The target was a bacterial transcriptional regulator of the XRE family, a group of helix-turn-helix DNA-binding proteins.

Target sequence: MEKKQANSIKWRFGKAIRRRRRELDLTQEQLAERAELHRSYLATIETGDRNPSLENIEKLAKALDISIADFFAQYNIESSDEA

Starting binder, a nanobody numbered sequentially along its chain: QVQLQESGGGLVQAGGSLRLSCAASGRTSRIYAMGWYRQAPGKEREFVATIGEYGLTDYADSVKGRFTISRDNAKNTVYLQMNSLKPEDTAVYYCAATAKIRGLRALRGPSAFSYWGQGTQVTVSS

The site centred on the target's D65–I66–S67 loop, flanked by helical residues including R20, E23, L24, K62 and D70. All structures and outcomes were computed, and none was measured. Below, mutated residues belong to the binder and their contact partners to the target.

Mutant 1 carried Y54→K and I101→R. Y54 in CDR2 had lain against K62 and the target loop, and I101 in CDR3 against I66. With both adopted, the binder was predicted to bind far more loosely. No reliable pose emerged, perhaps because charged side chains suited these packing positions poorly. The start remained the running best.

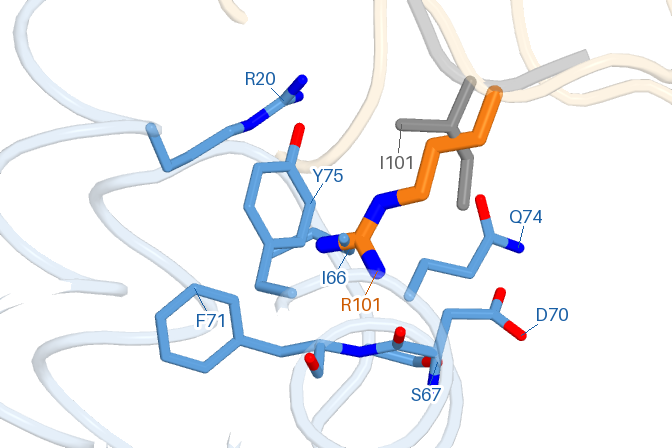
I101→R overlaid on the earlier pose near I66 and D70, with the old side chain gray, the new orange and target residues blue. Here and below, any dashes link polar atoms that lie close in one sampled model; the text counts only contacts that most of the models share.

Mutant 2 combined Y32→I, G52→L, E53→G and I101→L. Y32 in CDR1 had hydrogen-bonded to R20 and D65, G52 had grazed D65, E53 had bonded to D65 through its backbone, and I101 had touched I66. Judged against the running best, the set greatly diminished predicted binding. The binder could not be placed with confidence, leaving the cause unresolved.

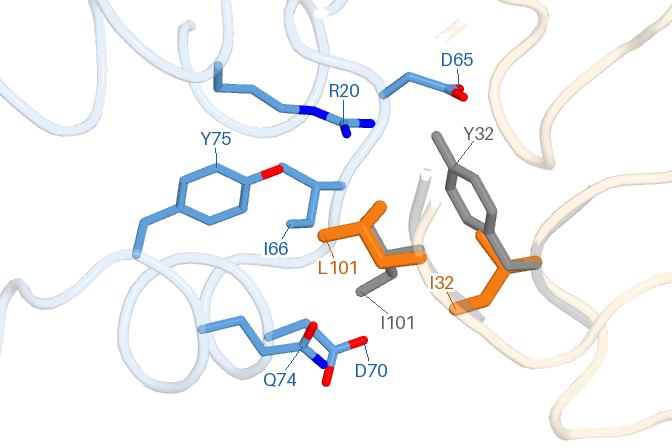
I101→L and Y32→I overlaid on the earlier pose near R20, D65 and I66.

Mutant 3 revisited those positions and contacts with Y32→E, G52→N, E53→N and I101→L. Afterwards, predicted affinity was much lower. The pose was again uncertain, and suspicion fell on shared changes such as losing the tiny G52 or the β-branched I101.

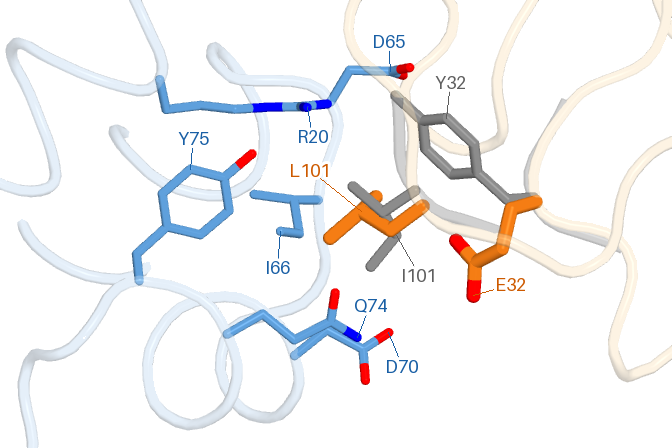
I101→L and Y32→E overlaid on the earlier pose near R20, D65 and I66.

Mutant 4 paired Y54→F, against the target loop, with L104→V in CDR3. L104 had touched L24 and shared a backbone hydrogen bond with E23. The model left affinity about where it was, and neither mutation was kept. F54 preserved the tyrosine's contacts, suggesting a dispensable hydroxyl, while V104 kept leucine's and added D25.

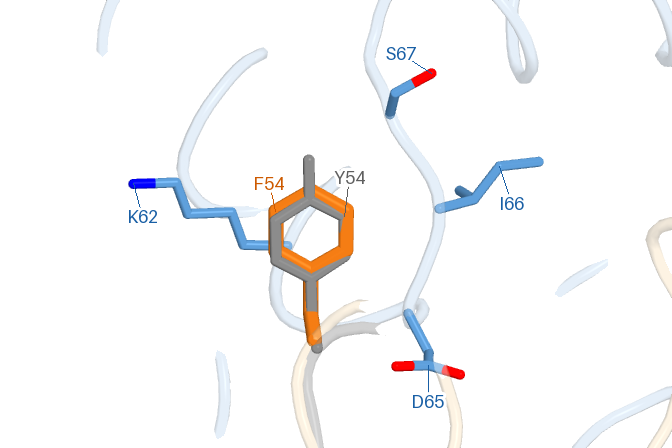
Y54→F beside K62, D65, I66 and S67.

Mutant 5 introduced E53→R and L56→I in CDR2. E53 had sat near the like-charged D70, and L56 against L24 and D65. With these in place, the binder was predicted to bind much as before. R53 formed a salt bridge with D70 and I56 additionally reached R34, but these contacts brought no evident benefit, and the pair was dropped.

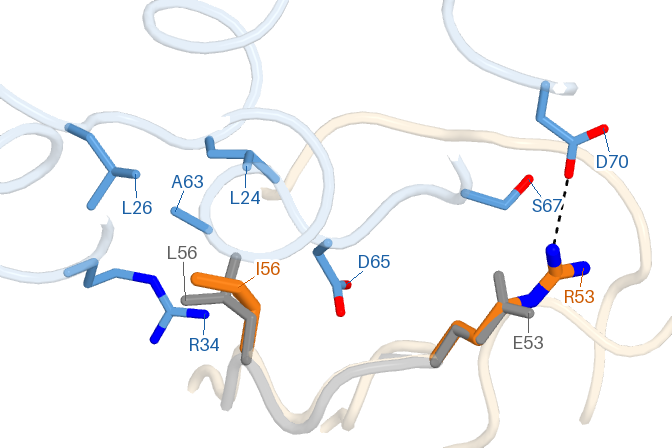
L56→I and E53→R beside L24, R34, D65 and D70.

Mutant 6 carried L56→W and R102→L. L56 had rested on L24 and D65, while the backbone of R102 in CDR3 had bonded to R20. Relative to the running best, the pair improved predicted binding and was carried forward. W56 lay against R34, A63 and D65 and hydrogen-bonded to the K62 backbone, and L102 kept the R20 bond. The binder's I101 gained packing and a backbone bond with Q74, while its Y32 and G55 each lost a bond to D65. The broad indole, with its NH donor, plausibly helped, as might removing a positive charge near R20.

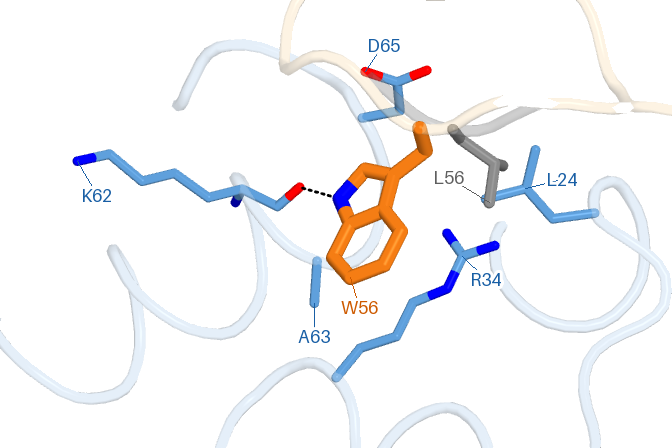
L56→W beside R34, K62, A63 and D65.

Mutant 7 made E53→Y and Y54→L, where both backbones had bonded to D65. After these mutations, computed affinity was far lower. No dependable pose remained; leucine may have been a poor substitute for a flat ring along the target loop.

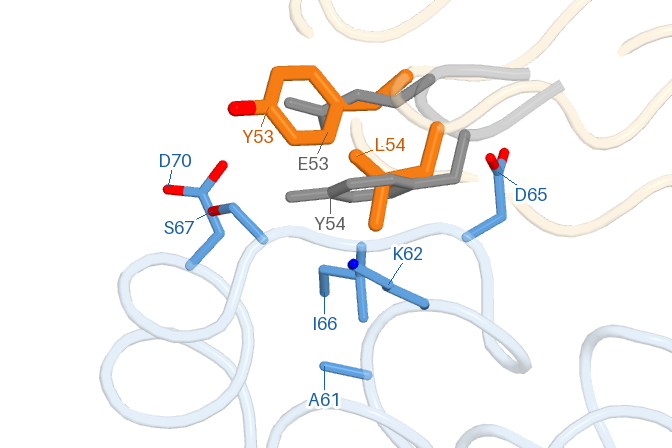
Y54→L and E53→Y beside K62, D65, S67 and D70.

Mutant 8 combined Y32→N, Y54→E, I101→T and R105→K. Y32 had bonded to R20 and D65, Y54 had covered the loop, I101 had touched I66, D70 and Q74, and R105 had skimmed E23 and D25. The model put affinity far below the running best. Placement was uncertain, possibly because E54 brought negative charge near D65 and T101 offered less nonpolar surface.

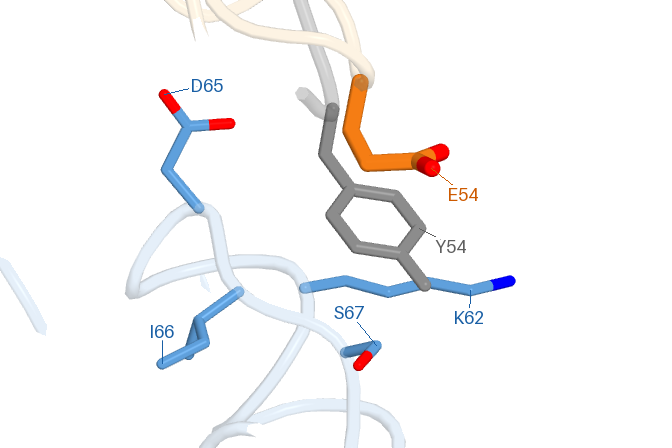
Y54→E overlaid on the earlier pose near K62, D65 and I66.

Mutant 9 introduced G52→R at the edge of D65 and I101→Q against I66, D70 and Q74. So altered, the binder was expected to bind much more loosely. It found no convincing pose. Arginine may have crowded the loop, or glutamine may have been too polar for I66.

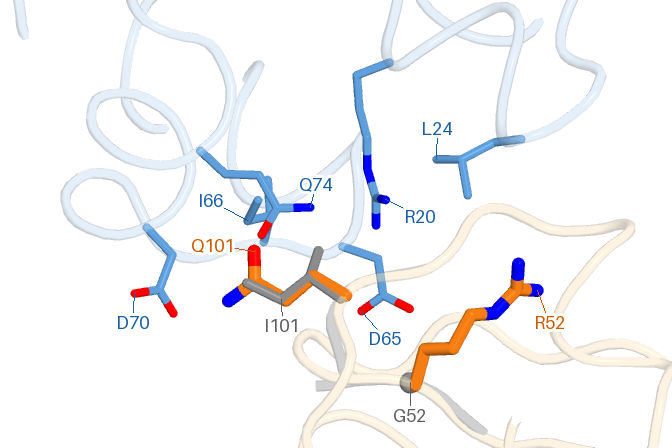
I101→Q and G52→R overlaid on the earlier pose near D65, I66 and Q74.

Mutant 10 paired Y54→F on the target loop with L104→A, where leucine had contacted L24 and D25. Against the running best, predicted binding was sharply diminished. No trustworthy contacts emerged. Since F54 had been tolerated alongside V104, the small alanine was the likelier cause, although the background had also changed.

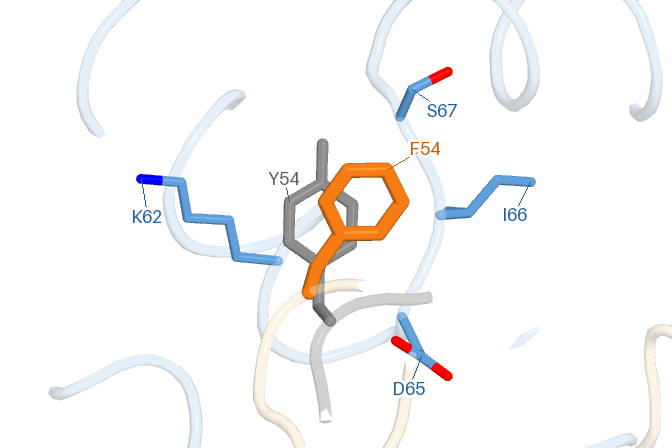
Y54→F beside K62 and the D65–S67 loop.

Mutant 11 made G55→S and G103→V. G55 had lightly touched D65, and G103 had brushed R20, E23 and L24. Afterwards, modelled affinity was much lower. The pose was unresolved; either glycine may have allowed a backbone turn or close approach that a side chain hindered.

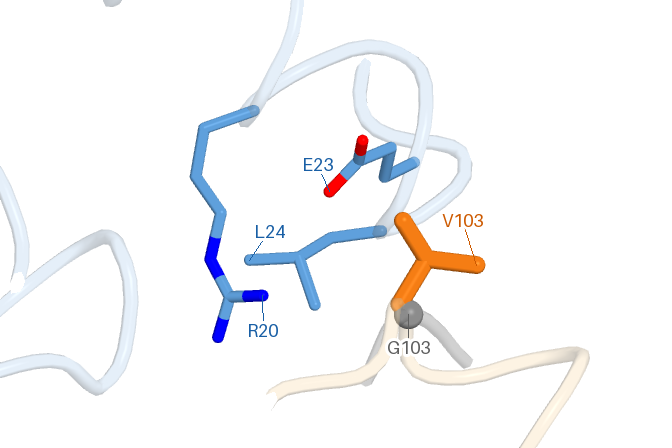
G103→V overlaid on the earlier pose near R20, E23 and L24.

Mutant 12 carried E53→L and K100→R. E53 had still sat near D70, while K100 had no stable partner. The model suggested higher affinity, and this became the running best. L53 kept the D65 backbone bond and settled against I66 and S67, though the binder's Y54 lost S67 and its I101 lost the Q74 bond. As R100 made no lasting contact, trading charge repulsion for nonpolar packing at 53 seemed the likelier explanation.

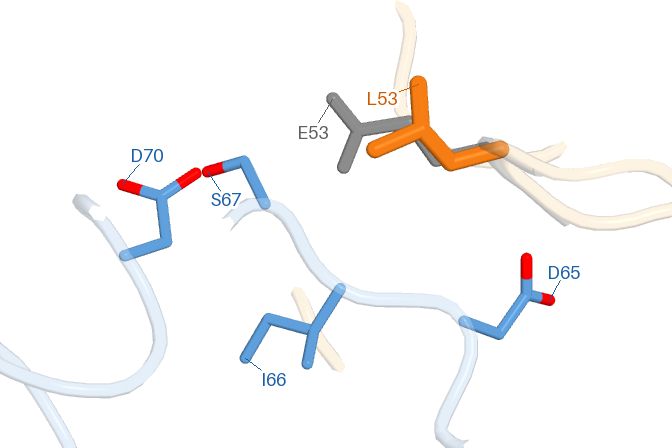
E53→L beside D65, I66, S67 and D70.

Mutant 13 combined G52→Y, W56→Q, I101→T and R105→G. G52 had bordered D65, W56 had covered R34, A63 and D65, I101 had met I66 and D70, and R105 had formed a salt bridge with D25. With all four adopted, the binder was predicted to hold far more loosely. No clear pose survived, plausibly because both CDR2 and CDR3 lost packing surface.

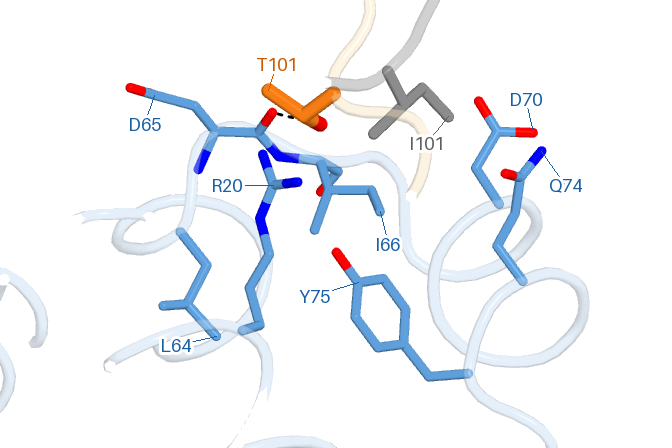
I101→T beside I66, D70, Q74 and Y75.

Mutant 14 made Y32→N, A106→G, A112→G and F113→L. Y32 had bonded to R20 and the D65 backbone and touched I66; the three CDR3 residues had no persistent contacts. Compared with the running best, the set improved predicted binding and was retained. N32 only grazed D70, and the binder's R105 lost its salt bridge to D25. The contacts did not explain the gain.

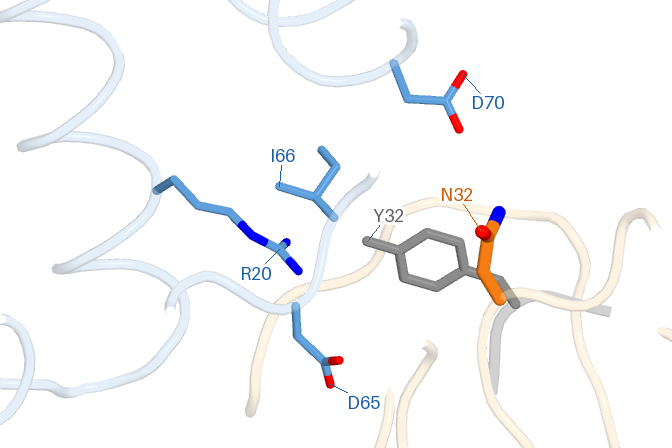
Y32→N beside R20, D65, I66 and D70.

Mutant 15 carried Y54→R, W56→I, G103→S and G106→R. The two aromatics had gripped the surface around K62 and D65, G103 had skimmed the R20 helix, and G106 had no regular partner. After these changes, expected affinity was far lower. The binder had no assured placement, and losing both rings was a plausible cause.

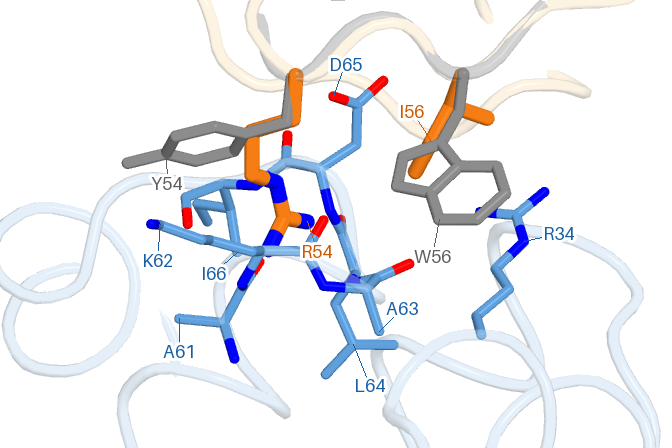
Y54→R and W56→I overlaid on the earlier pose near R34, K62 and D65.

Mutant 16 combined L53→Q and W56→I with the reversions G112→A and L113→F, both at positions without steady contacts. L53 had lain on I66 and S67, and W56 had engaged R34, K62, A63 and D65. The model left affinity lower than before. Q53 lost the packing, and I56 gave up A63 and the K62 bond while reaching L24. New backbone bonds from the binder's G55 and I56 to D65 apparently did not compensate.

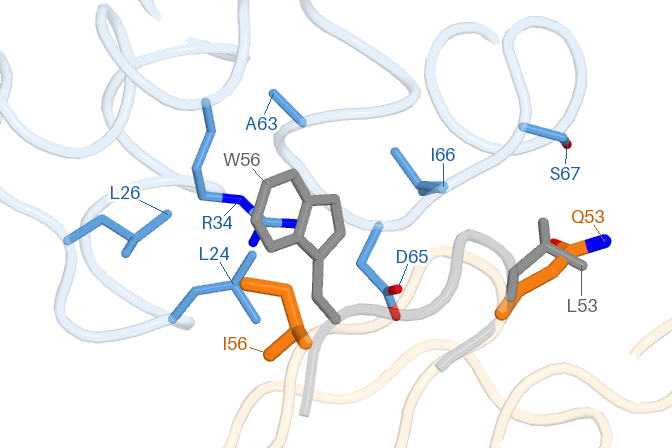
W56→I and L53→Q beside R34, A63, I66 and S67.

Mutant 17 paired Y54→R with I101→L. Y54 had rested on K62, D65 and I66, and I101 among I66, D70, Q74 and Y75. With this pair, the binder was predicted to bind much more weakly. No firm pose was found, suggesting that the ring, isoleucine's particular shape, or both mattered.

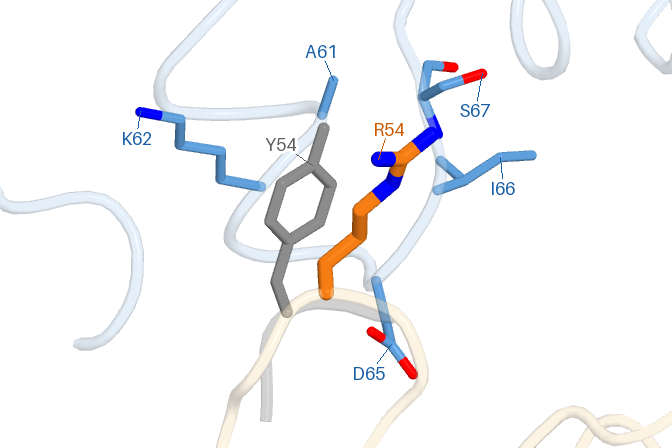
Y54→R beside K62, D65 and I66.

Mutant 18 introduced G55→K at the fringe of D65 and L104→Y, where leucine had engaged E23, L24 and D25. Judged against the running best, computed binding was greatly diminished. K55 still only brushed D65. Y104 kept L24 and hydrogen-bonded to R34 but lost D25 and the E23 backbone bond. The binder's R105 regained its D25 salt bridge, while its L53 lost I66. The larger ring may have pulled CDR3 out of register.

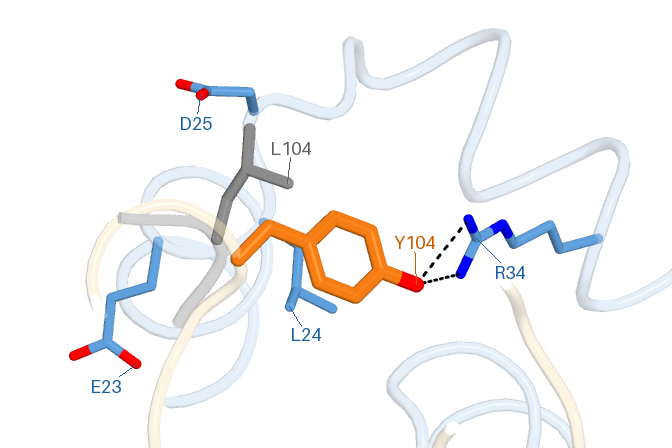
L104→Y beside E23, L24, D25 and R34.

Mutant 19 made G52→Y beside D65 and L102→Y, where the backbone had bonded to R20. Afterwards, predicted affinity was far lower. The pose was indeterminate; as with the other replacements of G52, there may have been no room for a side chain.

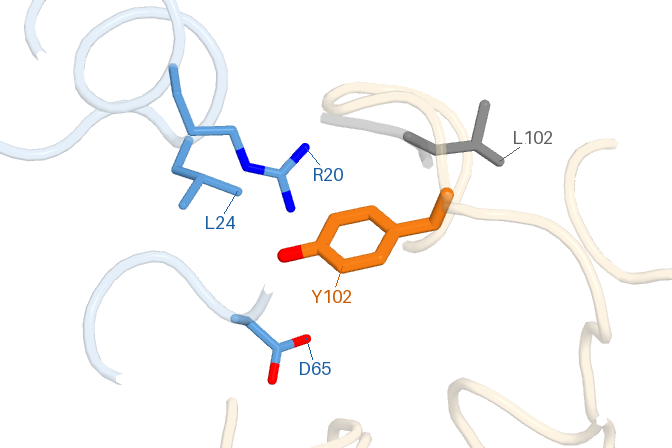
L102→Y beside R20, L24 and D65.

The overall best was mutant 14, carrying Y32→N, E53→L, L56→W, K100→R, R102→L, A106→G, A112→G and F113→L. It was predicted to bind far better than the start, with a confidently modelled interface.

Final sequence: QVQLQESGGGLVQAGGSLRLSCAASGRTSRINAMGWYRQAPGKEREFVATIGLYGWTDYADSVKGRFTISRDNAKNTVYLQMNSLKPEDTAVYYCAATARILGLRGLRGPSGLSYWGQGTQVTVSS

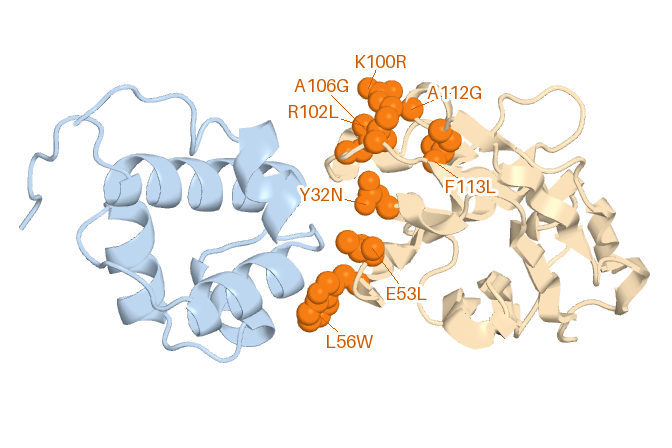
The final complex, with the target pale blue, the binder pale orange and side chains differing from the start as orange spheres.

The predictions favored nonpolar and aromatic packing around backbone hydrogen bonds to the target's D65, R20 and E23. In the binder's CDR2, that meant leucine at 53 against I66 and S67, an aromatic ring at 54 along K62 and the loop, and tryptophan at 56 reaching R34, A63 and the K62 backbone. In CDR3, it meant isoleucine at 101 among I66, D70, Q74 and Y75, leucine at 102 with its backbone bonded to R20, and a medium aliphatic residue at 104 against L24.

The predictions disfavored mutants that replaced the binder's G52, G55, G103 or I101, removed the ring at 54, or put alanine or tyrosine at 104. Added salt bridges brought no clear predicted gain. Because mutations always came in groups, each single-position preference remained an inference.